Mutating a minibinder against an archaeal ribonuclease HI family protein

Target sequence: MLKISTDGASRGNPGAAACSYIIKDENGTLIESYVEFLGETTNNVAEYTAIIRALTKAHLYSDPYLTIYSDSQLAIRQITGLYKIHKPHLQNLYTEVKKLSAQYQHVSWEHVPRTNPDIALCDRLCNEELDRHRI

Starting binder: MKRERKRLQKKLDRITRKMLKFLRKERKILKILKETDPELYKKARKEQLKIGQKYYDKYMKVRRKIDKIDRN

The predicted pose of the binder on its target:
Amino acid sequence: MLKISTDGASRGNPGAAACSYIIKDENGTLIESYVEFLGETTNNVAEYTAIIRALTKAHLYSDPYLTIYSDSQLAIRQITGLYKIHKPHLQNLYTEVKKLSAQYQHVSWEHVPRTNPDIALCDRLCNEELDRHRI
Amino acid sequence: MKRERKRLQKKLDRITRKMLKFLRKERKILKILKETDPELYKKARKEQLKIGQKYYDKYMKVRRKIDKIDRN
Repeated sequence: MLKISTDGASRGNPGAAACSYIIKDENGTLIESYVEFLGETTNNVAEYTAIIRALTKAHLYSDPYLTIYSDSQLAIRQITGLYKIHKPHLQNLYTEVKKLSAQYQHVSWEHVPRTNPDIALCDRLCNEELDRHRI
Repeated sequence: MKRERKRLQKKLDRITRKMLKFLRKERKILKILKETDPELYKKARKEQLKIGQKYYDKYMKVRRKIDKIDRN
């Protein structure tokens, strides 16, 4: 099982944004960290993009079981079907998340507080990336 | 932009299907080799990662174009 922490950050909503993920094995050993500057977008798009990046890369590790952690309650509830998605561009991102997720045997979705150490590391990576773009 | 986004989405879906088919096939082979021939496993795993990375790169090129369109 892979344990994946994701975060999206923006400075303004919309504003300059970044996404990040961390992939760990079930023993907590770091496999990969990633950060990407996204240009101008919303926080919700950044959160979804982090998840899409992680789901896409995780195929390379050949583990059919994922747990994805996010501090975005909105994204987790939308993805798990508890909340409706009204904006068309978020519907497109949601559809991609479902396509990528369906290719695994099982994906667990967990909301965790922003104080979670791996979420905090993702947040720090995002902020460092935004700082590199003088934002 | 709607036509270009639709074209890119079809391309993305095709890449995703090919990548998954490759990874599923390689997963079966690598599982056997890990138990029976660890040295061949290392070589096969390295080759699988090279090919998988090429599929990932193709996916990301298209995904980023779609992301840019959706950022409007």

All structures and binding outcomes here come from calculation, and none has been measured.

Q: Step 1 makes L20I in the binder's first helix. How does it fare?

A: It is predicted to strengthen binding greatly. Leu20 lay against target Gln103, and Ile20 reaches Ala102 as well. Binder Met19 and Leu23 also settle against Gln103, and Asp13 against target Lys99. Isoleucine is just as hydrophobic but branches nearer the backbone, a shape that may seat this helix better. This design becomes the parent, the best so far.

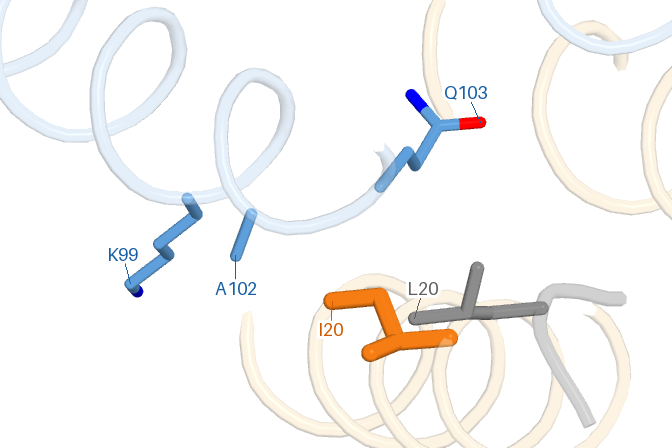
L20I beside target Lys99, Ala102 and Gln103, with the old side chain gray, the new one orange and target residues blue. In every panel, a dashed line is a polar contact in that particular model; the description keeps to bonds found in a majority of the models.

Q: What do R27Q, Q48R and Y56F do in step 2?

A: The design ranks far worse. Binder Gln27 trades arginine's contacts with target Pro64 and the Gln103 backbone for a hydrogen bond to Ser62. Binder Arg48 keeps its position's bond to Ser62 and adds one to the target's Leu60 backbone. Binder Phe56 still rests on target Thr56 and Lys57. The binder shifts, and no one mutation can yet be blamed.

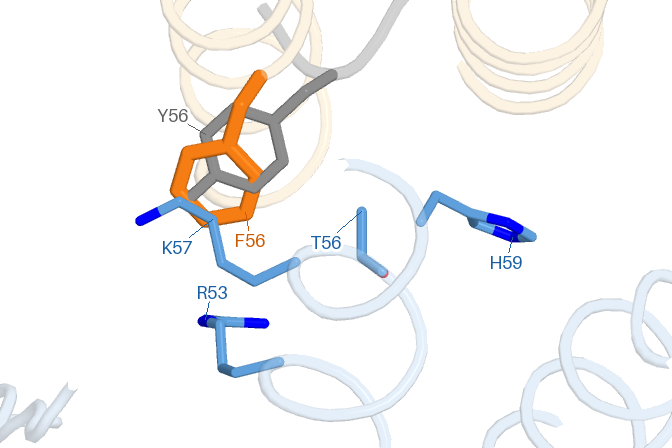
Y56F with target Arg53, Thr56, Lys57 and His59.

Q: Step 3 tries L23V, R24M, R27Y and Y56W. What follows?

A: The calculation strongly disfavors them. Binder Val23 leaves target Gln103 for Leu60 and Ser62 while keeping His59, and Met24 finds no lasting partner. Binder Tyr27 lies on target Ser62, giving up the Gln103 backbone bond, and the larger Trp56 extends to target Tyr34. The binder moves and its Gln9 loses a hydrogen bond to target Glu96, so the new packing may come at the expense of polar anchors.

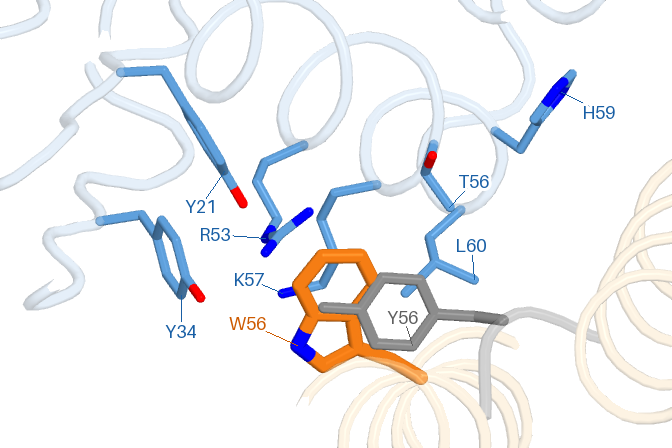
Y56W among target Tyr34, Thr56, Lys57 and their neighbors.

Q: How do R45E, G52W, Y56V and D67N rank in step 4?

A: Far worse, and the model cannot place the binder reliably. In the parent, Arg45 hydrogen-bonds to target Ser62 and the Leu60 backbone, Gly52 bonds through its backbone to target His59, and Asp67 pairs with target Arg53. Charge reversal, bulk in place of glycine, loss of the ring at 56 or a neutralized salt bridge could each contribute.

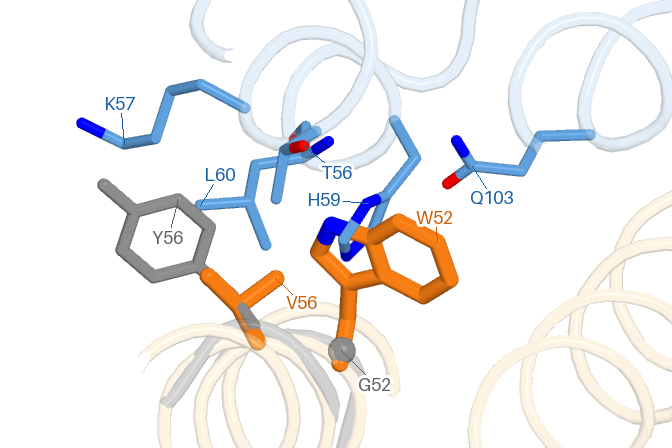
G52W and Y56V laid onto the parent's pose, near target Thr56, Lys57, His59 and Leu60.

Q: Step 5 brings Y59L, M60F and R71L. What is the outcome?

A: Predicted binding weakens sharply. Binder Tyr59 touched target Thr56, Glu96 and Leu100 and hydrogen-bonded to Glu96; leucine keeps only Thr56. Binder Phe60 holds target Arg53 but loses Thr56, and Leu71 swaps a bond to the target's Leu38 backbone for contact with Thr41 and Val45. The pose shifts. Losing the ring at 59 is one plausible cost.

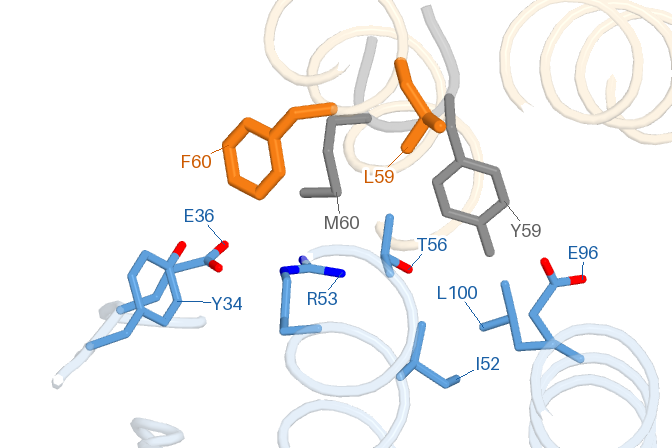
Y59L and M60F near target Arg53, Thr56, Glu96 and Leu100.

Q: What comes of R5Y, I20W, R45L and L49I in step 6?

A: They rank far below the parent. Binder Tyr5 and Trp20 gain hydrogen bonds to target Asn92 and Gln103, and Ile49 moves from target Leu60 to Tyr61. However, binder Leu45 cannot make arginine's bonds to target Leu60 and Ser62, and Gln9 lets go of target Glu96. New hydrogen bonds apparently need not repay those lost.

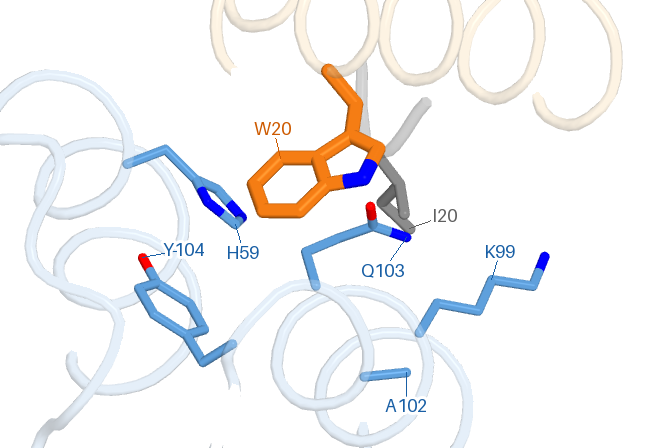
I20W beside target His59, Ala102 and Gln103.

Q: Step 7 makes Y56F alone. What happens?

A: It is heavily disfavored by the calculation. Binder Phe56 lies on target Thr56 and Lys57 just as tyrosine did, while the first helix adjusts, with Ile20 leaving target Ala102 for His59. The hydroxyl seems to matter, perhaps because it suits a polar edge, but the contacts do not show why. This mutation could account for step 2.

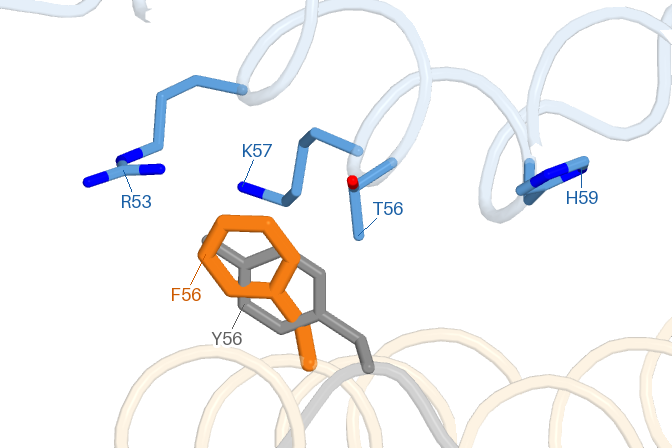
Y56F alone, with target Arg53, Thr56, Lys57 and His59.

Q: Where do L23Y, R45F and Y56E leave the design in step 8?

A: It ranks far worse, with no trustworthy placement on the target. The mutations enlarge binder Leu23, which sat against target His59 and Gln103, remove the hydrogen-bonding group of Arg45 and replace the Tyr56 ring with an acid. Target Lys57 might seem a partner for glutamate, but this combination gives no support to that idea.

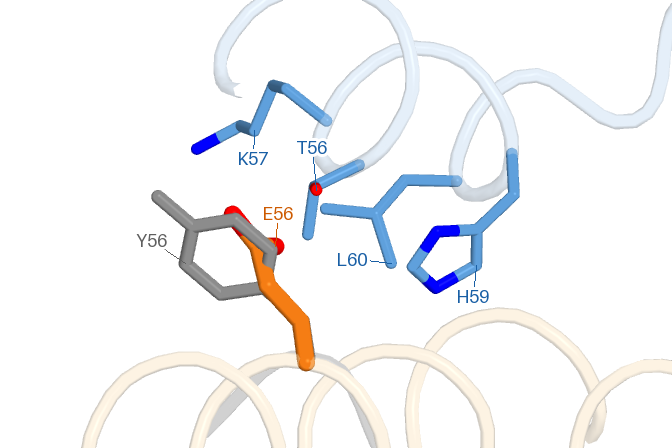
Y56E near target Thr56, Lys57, His59 and Leu60.

Q: Step 9 combines R24M, L49F and R71W. How does it do?

A: It is predicted to weaken binding. Binder Arg24 only grazed target Ala102, and methionine makes no stable contact. Binder Phe49 adds target Tyr61 to Leu60, while Trp71 spreads over target Leu38, Thr41 and Val45 but drops the backbone bond to Leu38. Broader hydrophobic coverage is evidently not enough here.

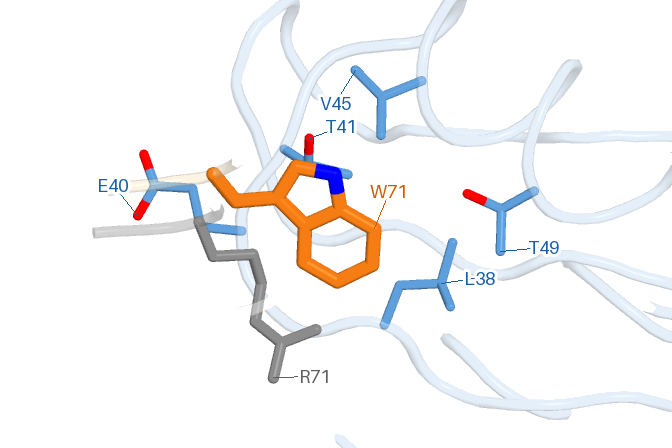
R71W near target Leu38, Thr41 and Val45.

Q: What does Q48R do by itself in step 10?

A: The design ranks much worse. In the second helix, binder Arg48 hydrogen-bonds to target Ser62 as glutamine did, so the added length and charge win no new partner. The first helix loses the contacts of Met19 with target Gln103 and Ile20 with Ala102, and gains others. These exchanges do not clearly explain so large a drop.

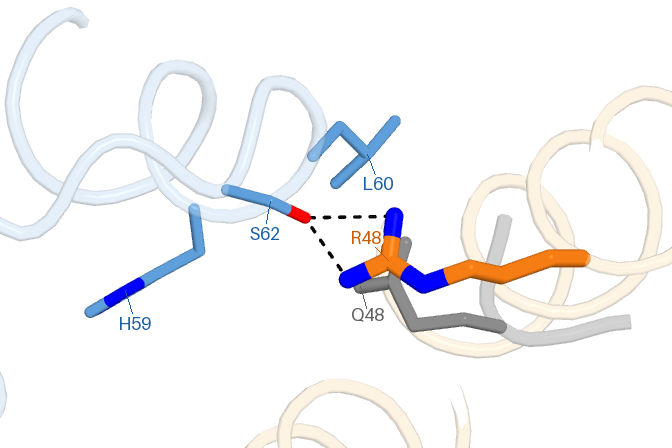
Q48R beside target His59, Leu60 and Ser62.

Q: Step 11 tests D13E, L23H, R24V and R45V. What results?

A: Binding is predicted to be much weaker. Binder Glu13 keeps the salt bridge to target Lys99 and avoids the like charge of Glu96, His23 hydrogen-bonds to target His59, and Val24 only brushes target Ala102. But binder Val45 loses hold of the target, and the bonds from Gln9 to target Glu96 and Gly52 to target His59 disappear. Those lost bonds may outweigh the gains.

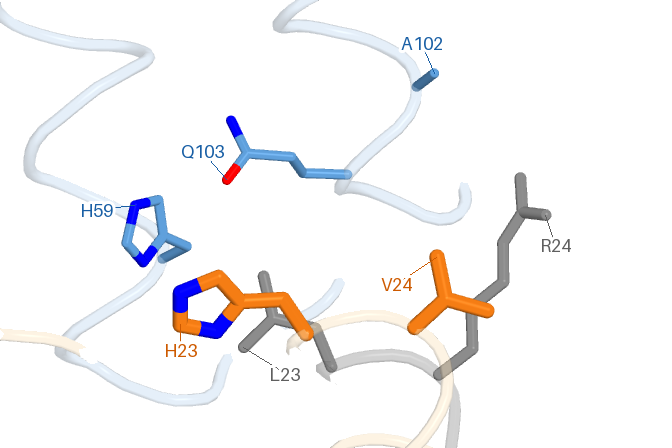
L23H and R24V with target His59, Ala102 and Gln103.

Q: How are Q53V, M60D and R63E received in step 12?

A: The calculation strongly disfavors them and finds no dependable pose. Binder Gln53 had little contact, and Arg63 sat close to target Arg53, so acids at 60 and 63 might look attractive. Yet binder Met60 lay against target Arg53 and Thr56, where a short, charged side chain may be costly to bury. Glu63 could also be repelled by target Glu96.

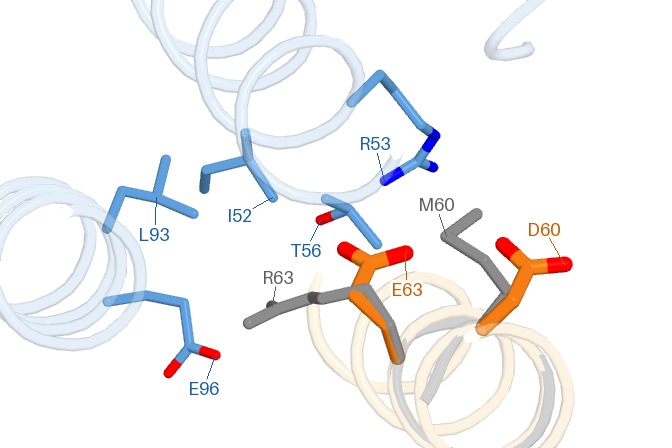
R63E and M60D laid onto the parent's pose, near target Arg53, Thr56 and Glu96.

Q: Step 13 makes only Y59W. What is the effect?

A: The rank is essentially unchanged, and the parent stays. Binder Trp59 keeps target Thr56 and reaches Ile52, giving up Leu100 and the hydrogen bond to Glu96. The binder shifts, bringing its Met19 and Ile20 onto target His59. The larger ring's packing appears to offset the lost bond.

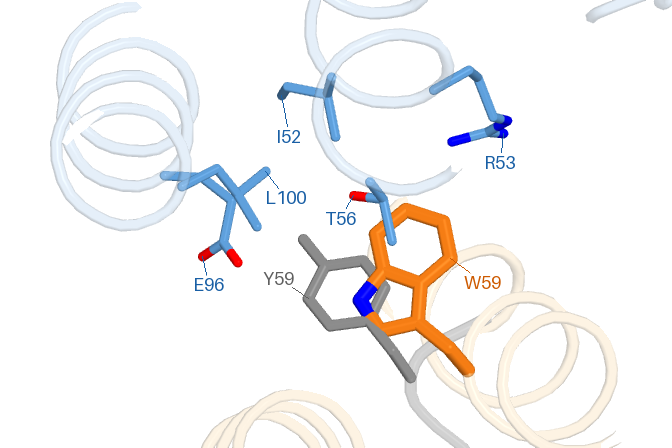
Y59W with target Ile52, Thr56, Glu96 and Leu100.

Q: What about Q48R, Y59W and D67E together, in step 14?

A: They rank better and give the new parent. Binder Trp59 again lies on target Ile52 and Thr56. Binder Arg48 now bonds to the target's Leu60 backbone as well as Ser62, and the longer Glu67 keeps the salt bridge to target Arg53. Since Q48R alone lost and Y59W alone was neutral, the gain may come from D67E or from the combination. The first-helix contacts lost in steps 7 and 10 go here too, so they seem dispensable.

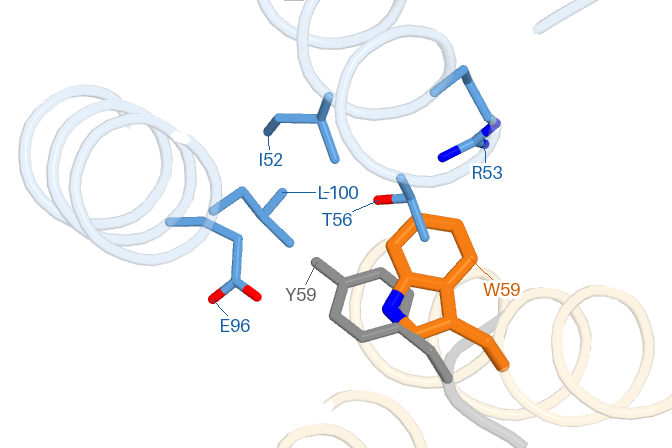
Y59W in the triple mutant, with target Ile52, Arg53 and Thr56.

Q: Step 15 applies G52P, Q53E, Y56L and E67F. How does it compare?

A: It is disfavored by the calculation. Binder Pro52 and Glu53 make no lasting contact, and proline may distort the second helix. Binder Leu56 leaves target Thr56 and Lys57 for Arg53, while Phe67 abandons the salt bridge and meets target His89. The binder slides to a different pose, which suggests that its former anchors helped position it.

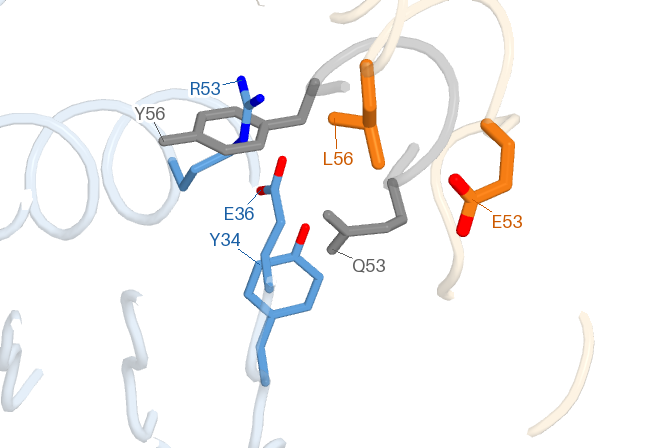
Y56L and Q53E near target Tyr34, Glu36 and Arg53, with the old binder laid onto the new pose.

Q: What do R24I, L49Y, E67D and R71K bring in step 16?

A: Weaker predicted binding. Binder Tyr49 gains a hydrogen bond to target Tyr61, Asp67 still pairs with target Arg53, and Lys71 keeps the bond to the target's Leu38 backbone. Binder Ile24, however, cannot replace arginine's bond to the target's Gln103 backbone. That loss or the shorter acid at 67 may be responsible.

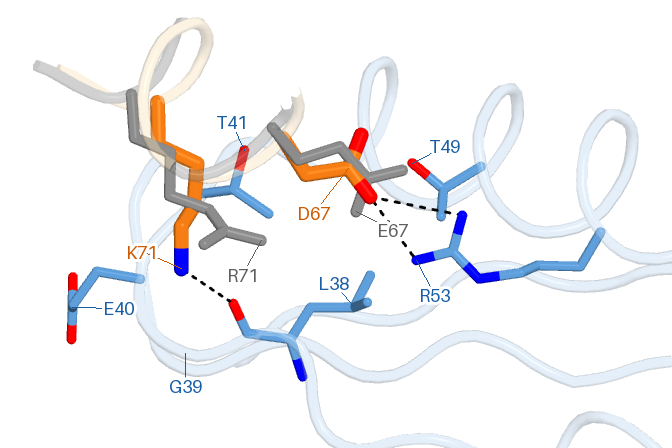
R71K and E67D near target Leu38, Thr41 and Arg53.

Q: Step 17 introduces R27Q, R48K, K50R and M60L. How does it rank?

A: Better, and all four are carried into a new parent. Binder Gln27 adds a hydrogen bond to target Ser62, which arginine merely touched. Binder Lys48 retains the bonds to target Leu60 and Ser62, Leu60 rests on target Arg53 as methionine did, and Arg50 has no steady partner. The added bond is a possible reason, though R27Q is not isolated and also appeared in the losing step 2.

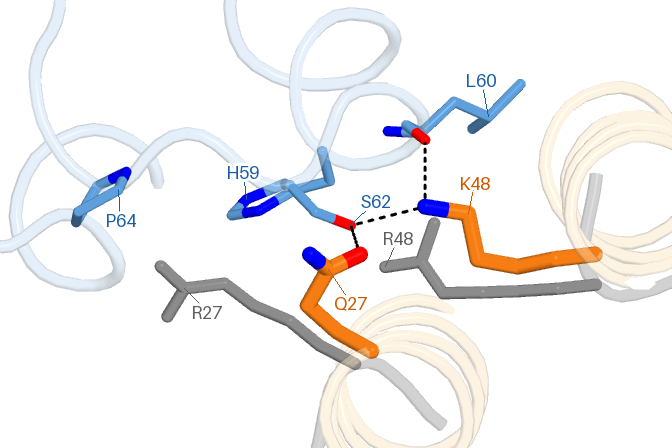
R48K and R27Q with target His59, Leu60, Ser62 and Pro64.

Q: What happens when step 18 makes the reversions W59Y, L60M and E67D?

A: Predicted binding falls steeply. Binder Tyr59 hydrogen-bonds to target Thr56 and Glu96 but loses Ile52, while Met60 and Asp67 both stay with target Arg53. Farther away, binder Gln27 loses its bond to target Ser62. These modest contact changes hardly explain the drop, but Trp59, Leu60 and Glu67 are favored as a set in this parent.

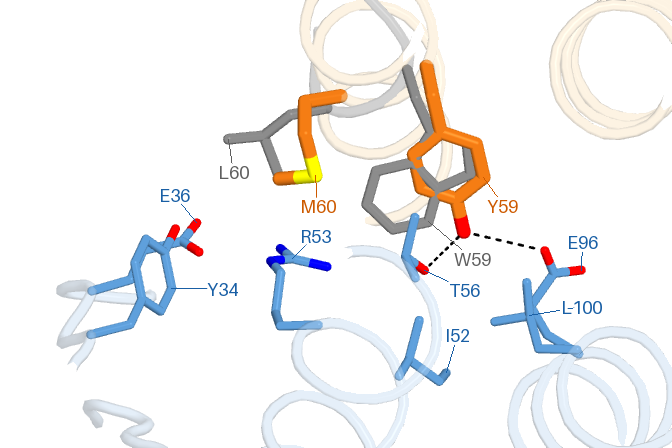
W59Y and L60M near target Ile52, Arg53, Thr56 and Glu96.

Q: Step 19 tries R5M, I20P and R64F. What is the result?

A: The design ranks worse. Binder Met5 loses a faint contact with target Asn92, and Phe64 touches target Glu36 without arginine's salt bridge. Binder Pro20 keeps target His59 but loses Gln103, and the bonds from Arg24 to target Gln103 and Gln27 to target Ser62 vanish. Proline may disturb the first helix, and the missing charge pair may add to the cost.

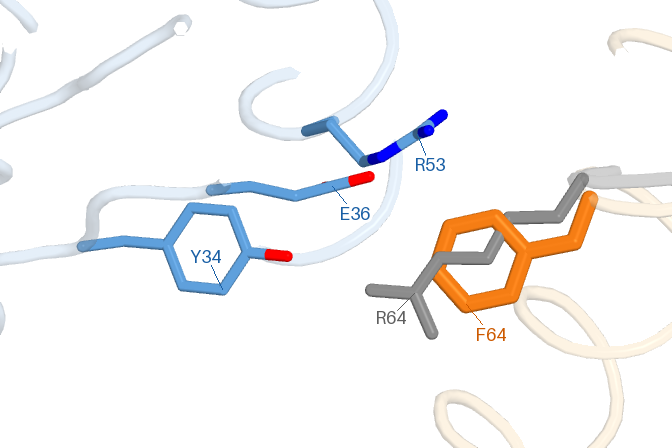
R64F with target Tyr34, Glu36 and Arg53.

The best design is that of step 17. It carries L20I, R27Q, Q48K, K50R, Y59W, M60L and D67E, ranks far better than the start and has a confidently predicted interface.

Final binder: MKRERKRLQKKLDRITRKMIKFLRKEQKILKILKETDPELYKKARKEKLRIGQKYYDKWLKVRRKIEKIDRN

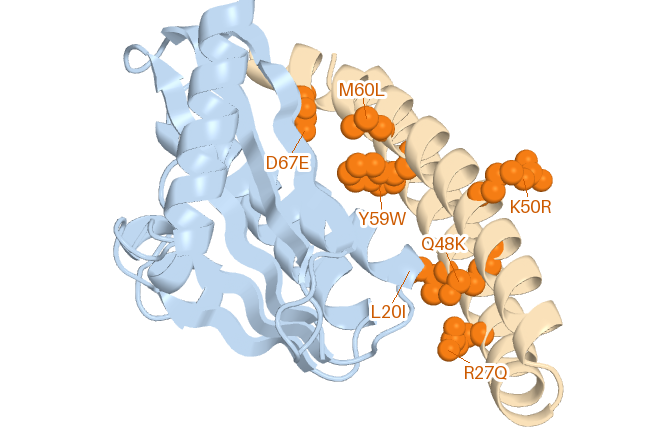
The final complex, with the target pale blue, the binder pale orange and side chains that differ from the start as orange spheres.

The predictions favor a hydrophobic and aromatic center. The clearest preferences, from single mutations, are binder Ile20 over leucine, near target Gln103, and Tyr56 over phenylalanine, on target Thr56 and Lys57. Position 59 accepts tyrosine or tryptophan, with Trp59 on target Ile52 and Thr56 favored alongside Leu60 and Glu67 at target Arg53. Binder Met19, Leu23 and Leu49 cover the target's His59 to Tyr61 stretch.

Around this center, the favored design keeps polar partners: Gln27 and Lys48 for target Ser62, Gln9 for Glu96, Asp13 for Lys99, Arg64 for Glu36, and Arg24 and Arg71 for the backbones of Gln103 and Leu38. Designs that replace Arg45, put proline in a helix, place an acid at 60 or swap these polar partners for hydrophobic residues are disfavored, although that evidence comes from grouped mutations. Position 48 also warns against judging a mutation out of context, since arginine there loses alone yet belongs to a favored combination.